# Substitutions in a minibinder against a DUF1259 domain-containing protein

The target is a DUF1259 domain-containing protein from Bacillota.

Target sequence: MKEVNFLAKEKCLCEELANILKGEAEQKKNLCKVTRERKNLKPTILGHPTSSDLVIALEFSFEPVAKKDKTLNLAELVFLQEEVNPFLEEIKKSEQILVTAIHNHWLFEEPRLIYVHLESVQNPIEFAKEVAHALKKARVK

Starting binder sequence: GRRYLEVVTFVYRHKKTGRLVILEFETYSESAREEGLPPIISPDNLEWLRRTNTRYFEKRGYEKIN

Folding the sequences together gives this model.
């Protein structure tokens, strides 16, 4: 029971984070990875269709830090151009999330795809809720 | 349509080690400007990005050099 409860607690948290973010959870020891695929994008790169998660995924990771109840939270989020500013309008209400890059990853992509990078050290549920809210306000599907 | 990029960079240098950090923010495309479309990042949001990142790096021994 003790060993199962310990593993279940970490898996439960990662699954809860994935539910909040509308993604899929993958627990790797101490790292929770959440992936949410934007299948509606249907992009081409160099004229070729792609469904690669390198292109269409919203990627999140959560790792423990020395401070209790906080994690290192990282995100790499793909947006259409018109989604970026509404997302930033909501994300800037957070006092704990740092936006460190907004740029393209690919060339010759259609439609245009912009990647936003987030970093924070805060409660993981708080981070997930703040980002999920910002994604909803930006109408990210 | 041809696509052009406008990128704003924030460059920070660590005062003791000289380490450089470069942040890139794509603000506009030439085609969007020519069509009268708004920038990807509004001027207010760009200023917010500048202020928050500069505060963050200054607390860690860096200075903005651009």
């Amino acid at each position: 029971m003790k060993e199962v409860n310990f593993l279940a607690k970490e898996k439960c948290l990662c699954e809860e984070l994935a539910n909040i973010l509308k993604g899929e959870a993958e627990q790797k020891k101490n790292l929770c990875k959440v992936t949410r695929e934007r299948k509606n994008l249907k992009p081409t790169i160099l004229g070729h269709p792609t469904s690669s998660d390198l292109v269409i995924a919203l990627e999140f990771s959560f790792e423990p830090v020395a401070k209790k109840d906080k994690t290192l939270n990282l995100a790499e989020l793909v947006f259409l151009q018109e989604e970026v500013n509404p997302f930033l309008e909501e994300i800037k209400k957070s006092e704990q999330i740092l936006v460190t890059a907004i740029h393209n990853h690919w060339l010759f992509e259609e439609p245009r795809l912009i990647y936003v990078h987030l970093e924070s050290v805060q409660n993981p549920i708080e981070f997930a809720k703040e980002v999920a809210h910002a994604l909803k306000k930006a109408r990210v599907k | 349509g041809r696509r052009y990029l406008e990128v704003v960079t924030f460059v920070y240098r660590h005062k003791k080690t000289g380490r450089l950090v470069i942040l890139e923010f794509e603000t506009y495309s030439e085609s969007a400007r020519e069509e009268g479309l708004p920038p990807i990042i509004s001027p207010d949001n760009l200023e917010w990005l500048r202020r928050t990142n500069t505060r963050y790096f200054e607390k860690r021994g860096y200075e903005k050099i651009n």

All complexes are computed models, and all binding outcomes are predictions drawn from them rather than measurements.

## E26I/I40Y/N45I

Binder Glu26, in strand 2, pairs its backbone with target Ile102, hydrogen-bonds to the Asn104 backbone and forms a salt bridge with Arg112. Binder loop residue Ile40 rests against target Gln81, Val84 and Ile114. In helix 2, binder Asn45 hydrogen-bonds to target Asn85, Glu89 and Lys92 and touches Leu88.

This mutant is predicted to bind more loosely than the starting design, which remains the running best. It has no reliable placement on the target, possibly because isoleucines cannot replace the polar side-chain bonds.

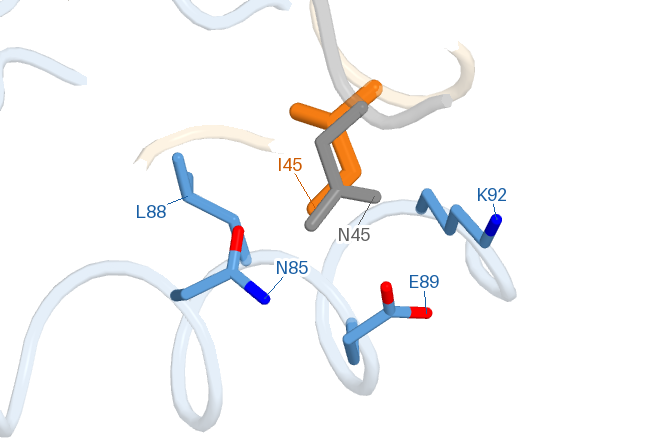
N45I near target Asn85, Leu88, Glu89 and Lys92, with the old side chain gray, the new one orange and target residues blue. Only one of the repeated predictions is pictured each time, with dashes for its possible hydrogen bonds; the text counts only contacts that most of the models share.

## L23M/F25Y/E26D/I41L

Along binder strand 2, Leu23 grazes target Thr100, Phe25 covers target Val99 through Ile102, and Glu26 reaches target Arg112. Binder loop residue Ile41 contacts target Ile102.

Together, the substitutions hurt predicted binding and are dropped. The modeled arrangement is uncertain, but an added hydroxyl at 25 or a shorter acid at 26 may fit the target strand poorly.

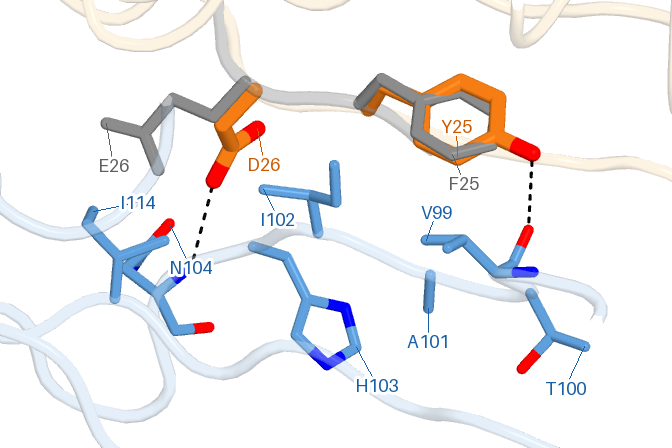
F25Y and E26D beside target Val99 through Asn104 and Ile114.

## R3Y/L5F/E26P/T52V

Unlike Glu26, binder Arg3 (loop) and Leu5 (strand 1) have no lasting target contacts, while Thr52 (helix 2) brushes target Leu98.

Predicted affinity stays near that of the running best, which is retained. Binder Pro26 touches target Ile102 without the former polar bonds, and binder Glu24 loses its backbone bond to that residue. Proline lacks the amide hydrogen used in strand pairing. New packing may compensate: binder Tyr3 meets target Phe108, and binder Phe5 meets target Asn104 and Arg112.

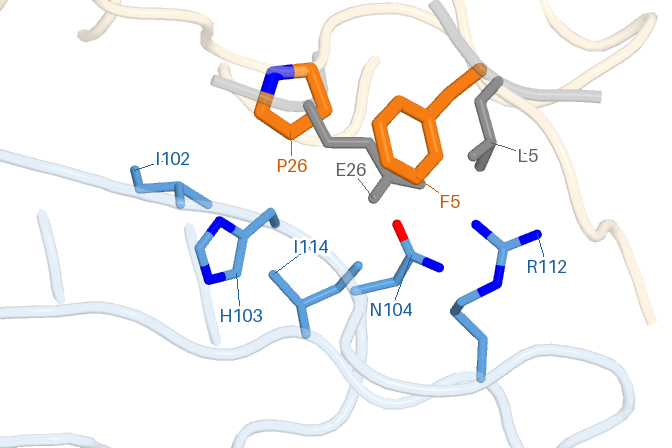
E26P and L5F with target Ile102, His103, Asn104, Arg112 and Ile114.

## N45R/W48Y/T52M

On binder helix 2, Asn45 bonds to the target helix, Trp48 lies against target Ile91, Lys92 and Val99, and Thr52 skims target Leu98.

The mutant seems, in the model, to diminish affinity greatly and is discarded. No dependable complex emerges. Arginine may be too long for the asparagine's site, and tyrosine offers less nonpolar surface than tryptophan.

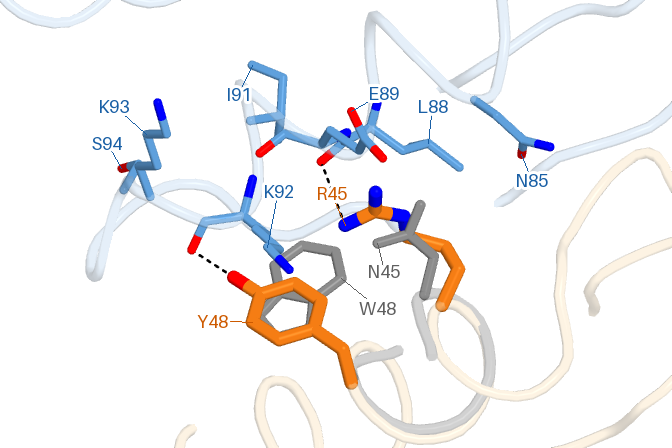
N45R and W48Y near target Asn85, Leu88, Glu89, Ile91 and Lys92.

## S29R/L49I

Binder loop residue Ser29 lightly contacts target Gln81 and Arg112. Leu49, in binder helix 2, sits against target Val99.

This mutant is predicted to bind more tightly and becomes the running best. Binder Arg29 has no persistent partner, and Ile49 still meets target Val99, so the contacts do not explain the gain.

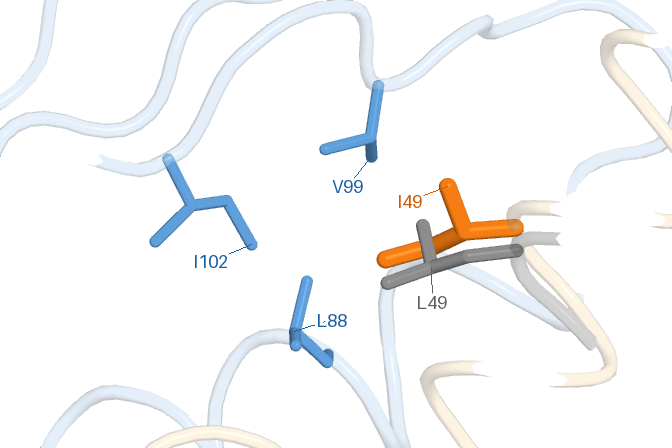
L49I with target Leu88, Val99 and Ile102.

## F25L/S42Y/W48D

Binder Phe25 and Trp48 both contact target Val99 and its surroundings. The backbone of binder loop residue Ser42 hydrogen-bonds to target Asn85.

The combination badly hurts computed binding and is set aside. Its position on the target is unresolved. Removing both aromatic rings, and putting a charge beside hydrophobic residues, probably undermines the packing.

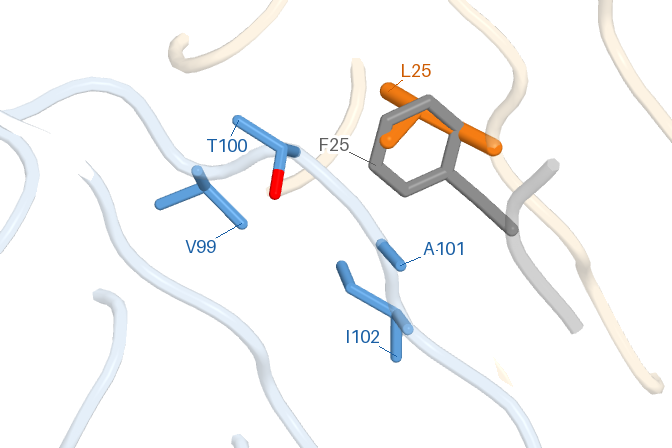
F25L against target Val99, Thr100, Ala101 and Ile102.

## L5W/E24M/E26Y/W48Q

In the running best, binder Leu5 and Glu26 contact target Arg112, and the binder backbone at 24 and 26 pairs with target Ile102. Binder Trp48 covers target Ile91, Lys92 and Val99.

Against that baseline, predicted affinity falls sharply, and nothing is kept. The model finds no convincing fit. Losing the tryptophan is again a plausible cause, though bulk at 5 and 26 could contribute.

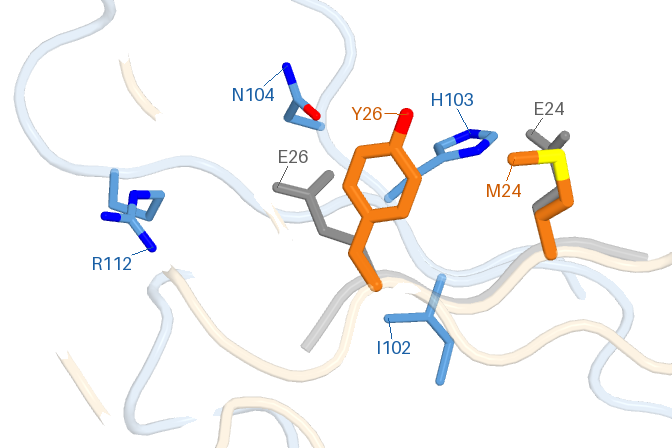
E26Y and E24M near target Ile102, His103, Asn104 and Arg112.

## L23F/E26M

Binder Leu23 only grazes target Thr100, whereas binder Glu26 bonds with target Ile102, Asn104 and Arg112.

The pair appears to diminish modeled affinity severely and is dropped. Binder Phe23 still makes little contact. Binder Met26 keeps the backbone pairing and lies against target His103 and Asn104, but cannot form the salt bridge. Either substitution could be responsible.

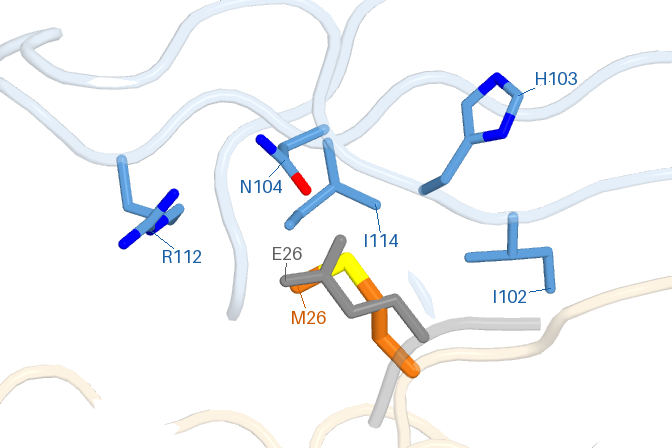
E26M with target Ile102, His103, Asn104, Arg112 and Ile114.

## R3E/E26M/S31E/T52S

Binder Arg3 and Ser31 (helix 1) lack steady partners, Glu26 forms its salt bridge with target Arg112, and Thr52 brushes target Leu98.

This mutant is predicted to bind more tightly, and all four substitutions enter the running best. Binder Met26 keeps its backbone bond and contacts target His103, Asn104 and now Ile114. The other three gain no contacts.

Nonpolar packing may replace the salt bridge, and the added negative charge may suit target Arg112 from a distance. Since methionine is tolerated here, suspicion for the previous loss shifts toward L23F.

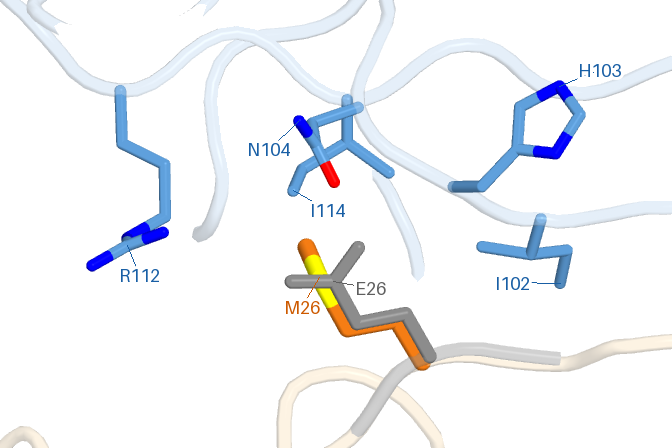
E26M among target Ile102, His103, Asn104, Arg112 and Ile114.

## S42H/I49V/S52D

Binder Ser42 bonds through its backbone to target Asn85, Ile49 contacts target Val99, and Ser52 skims target Leu98.

These substitutions greatly hurt predicted binding and are not kept. Binder His42 retains the bond and adds packing there, but Val49 scarcely reaches target Val99, and Asp52 lies near target Ile97 and Leu98. Binder Tyr28 loses packing with target Gln81, while binder Glu3 gains a salt bridge to target Arg112. Thinner packing and a charge beside nonpolar residues may outweigh the additions.

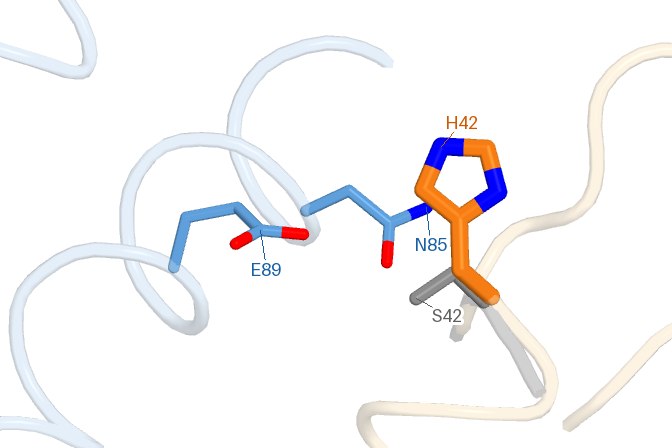
S42H beside target Asn85 and Glu89.

## M26D/N45D

Binder Met26 rests on target His103, Asn104 and Ile114, and binder Asn45 bonds to target Asn85, Glu89 and Lys92.

Computed affinity drops far below that of the running best, which stands. No trustworthy geometry results. Aspartate at 26 would sacrifice nonpolar surface, and at 45 it would replace a hydrogen-bond donor with a like charge near target Glu89.

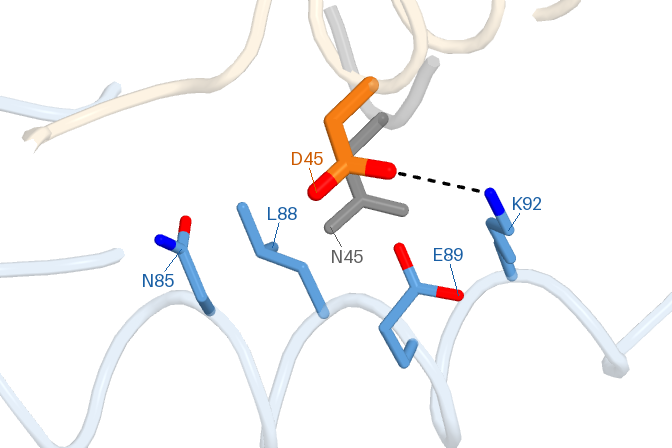
N45D with target Asn85, Leu88, Glu89 and Lys92.

## L5G/L23F/F25K/I40F

Binder Leu5 and Leu23 lightly touch target Arg112 and Thr100, respectively, and Phe25 covers the target strand. Binder Ile40 contacts target Gln81, Val84 and Ile114, with a backbone bond to Asn85.

The mutant seems to lose much of its predicted affinity and is discarded. It cannot be placed with confidence. Lysine on a largely hydrophobic patch is one likely cost, and glycine may loosen binder strand 1.

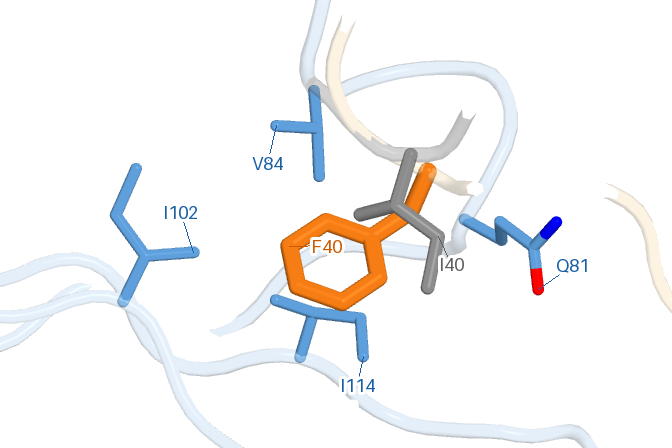
I40F near target Gln81, Val84, Ile102 and Ile114.

## I40R/N53M

Binder Ile40 sits by target Val84 and Ile114, while Asn53, in binder helix 2, hydrogen-bonds to the backbone of target Val99.

The mutant is predicted to bind far more loosely and is dropped. Binder Arg40 bonds to target Gln81 but gives up nonpolar packing and approaches the positive Arg112. Binder Met53 trades its hydrogen bond for contact with target Leu98, and binder Asn45 loses its bond to target Glu89. Repulsion and lost bonds may both matter.

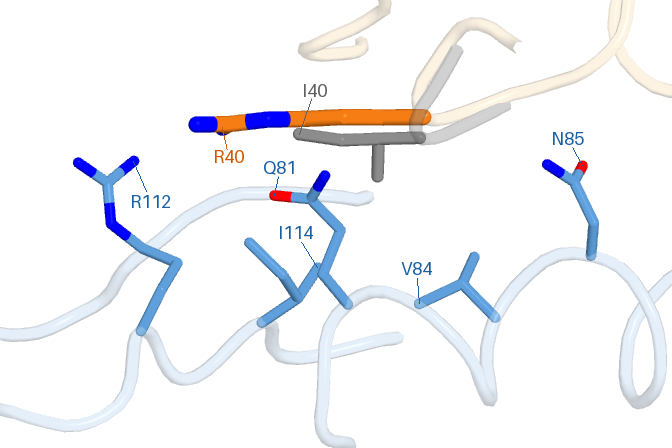
I40R with target Gln81, Val84, Asn85, Arg112 and Ile114.

## L5I/I40Y/D44S/Y56F

Binder Leu5 grazes target Arg112, and Ile40 contacts target Gln81, Val84 and Ile114. In binder helix 2, Asp44 brushes target Lys92 and Tyr56 leans on target Leu98.

The set strongly hurts modeled binding and is not adopted. Contacts at 5, 44 and 56 change little, but binder Tyr40 misses target Val84, and binder Glu24 loses its backbone bond to target Ile102. The larger ring may disturb strand pairing.

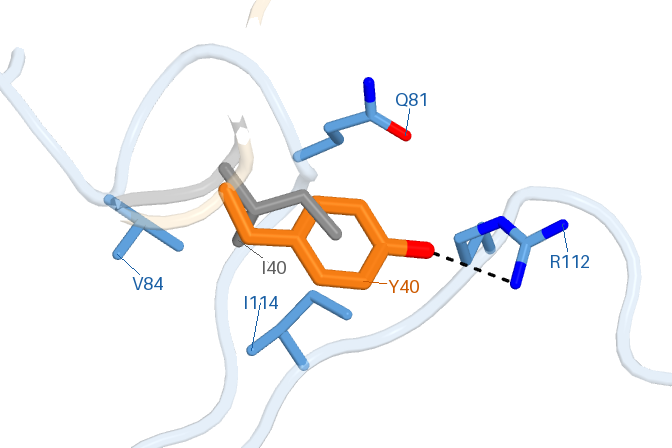
I40Y beside target Gln81, Val84, Arg112 and Ile114.

## L23F/Y28V/I40V/N45P

Binder Leu23 skims target Thr100. Binder Tyr28 (strand 2) hydrogen-bonds to target Gln81 and, like Ile40, rests against it. Binder Asn45 bonds to the target helix.

Relative to the running best, predicted affinity is much lower, so nothing carries forward. The binding geometry is unsettled. Proline cannot supply the asparagine's hydrogen bonds, though the other substitutions may share the blame.

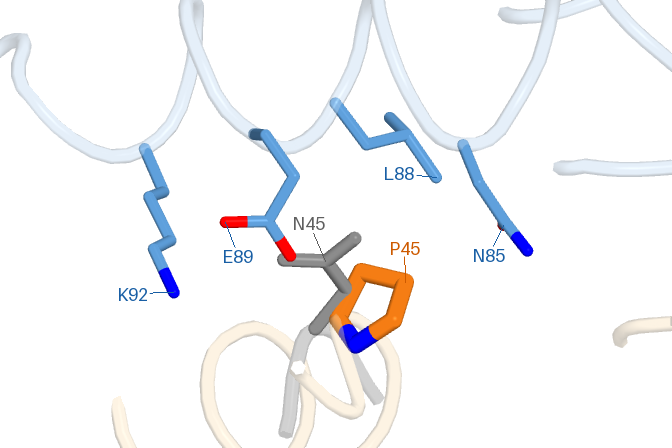
N45P near target Asn85, Leu88, Glu89 and Lys92.

## Y28T/A32G/E34R

Binder Tyr28 engages target Gln81, whereas Ala32 and Glu34, in binder helix 1, make no sustained contact.

The mutant seems to enhance predicted affinity and becomes the running best. None of the new residues holds a target contact, and binder Ile40 loses target Val84, but binder Glu3 gains a salt bridge to target Arg112. A small repositioning may help, although that bridge also appears in losing mutants and cannot alone explain the gain.

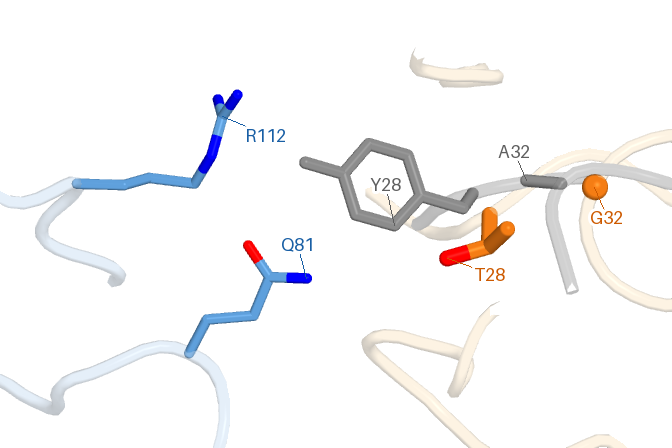
Y28T and A32G with target Gln81 and Arg112.

## L23F/D44E/I49L/N53D

Binder Leu23 and Asp44 graze target Thr100 and Lys92, respectively. Binder Ile49 contacts target Val99, whose backbone bonds to binder Asn53.

This mutant is expected to bind much more loosely and is dropped. Binder Asp53 loses the hydrogen bond. Binder Phe23 settles on target Thr100, while binder Phe25 loses target Val99 and Thr100. The new ring may displace its neighbor, and extra contacts at binder Ile40 apparently do not compensate.

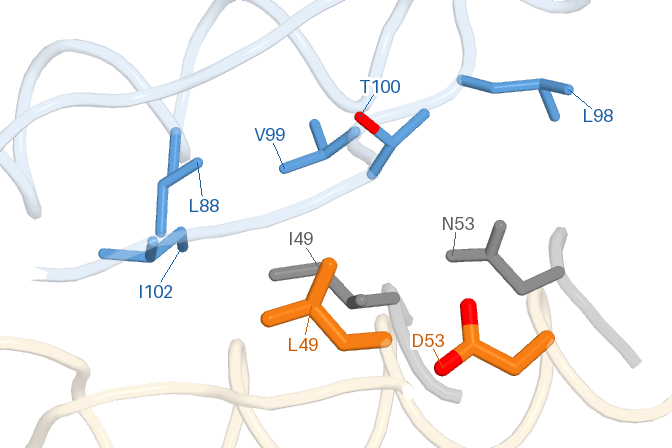
I49L and N53D near target Leu88, Leu98, Val99, Thr100 and Ile102.

## E3R/I40S/S42D/W48T

Binder Glu3 pairs with target Arg112, Ile40 contacts target Gln81 and Ile114, Ser42 bonds to target Asn85, and Trp48 covers target Ile91, Lys92 and Val99.

The substitutions severely hurt predicted binding and are discarded. The salt bridge disappears, binder Ser40 makes only glancing contacts, and Thr48 keeps only target Lys92. Binder Asp42 adds a bond to target Asn85 but approaches the negative Glu89. Lost packing and unfavorable charges probably outweigh that bond and a new contact between binder Ile49 and target Leu88.

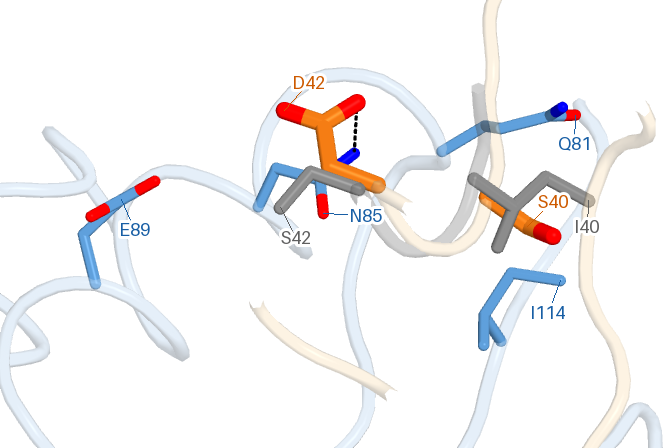
I40S and S42D with target Gln81, Asn85, Glu89 and Ile114.

## The final design: R3E/E26M/Y28T/S29R/S31E/A32G/E34R/L49I/T52S

The overall best combines S29R/L49I, R3E/E26M/S31E/T52S and Y28T/A32G/E34R. It is predicted to bind far better than the start, with a confidently modeled interface.

Final sequence: GREYLEVVTFVYRHKKTGRLVILEFMTTREEGRREGLPPIISPDNLEWIRRSNTRYFEKRGYEKIN

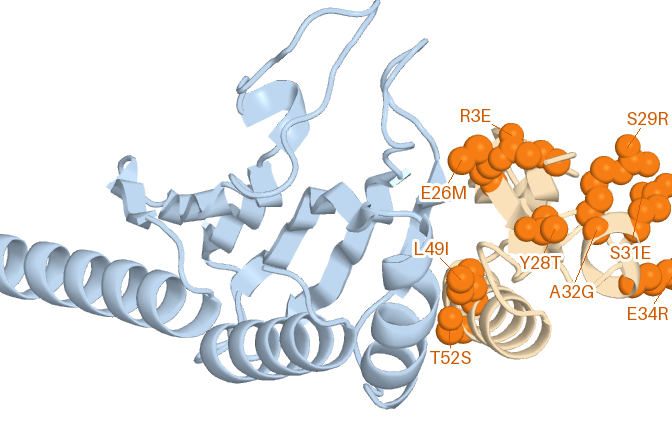
The final complex, with the target pale blue, the binder pale orange and side chains that differ from the start as orange spheres.

## What this target wants from a binder

Because every mutant combines substitutions, preferences at single positions are inferences. The predictions favor a binder strand whose backbone at 24 and 26 pairs with target Ile102, with phenylalanine at 25 covering target Val99 through Ile102. Methionine at 26 suits target His103 and Ile114 in designs that also carry glutamate at 3, which can reach target Arg112.

They also favor hydrophobic side chains of particular sizes on the binder: isoleucine at 40, 41 and 49, tryptophan at 48, and an aromatic ring at 56 against target Leu98. Neutral asparagines suit 45, facing target Asn85, Glu89 and Lys92, and 53, facing the target Val99 backbone. The binder loop backbone at 39, 40 and 42 holds target Asn85.

The predictions disfavor combinations that put phenylalanine at 23, replace binder Phe25, Asn45, Trp48 or Asn53, place aromatic or polar side chains at 40, or bring an acid close to target Glu89.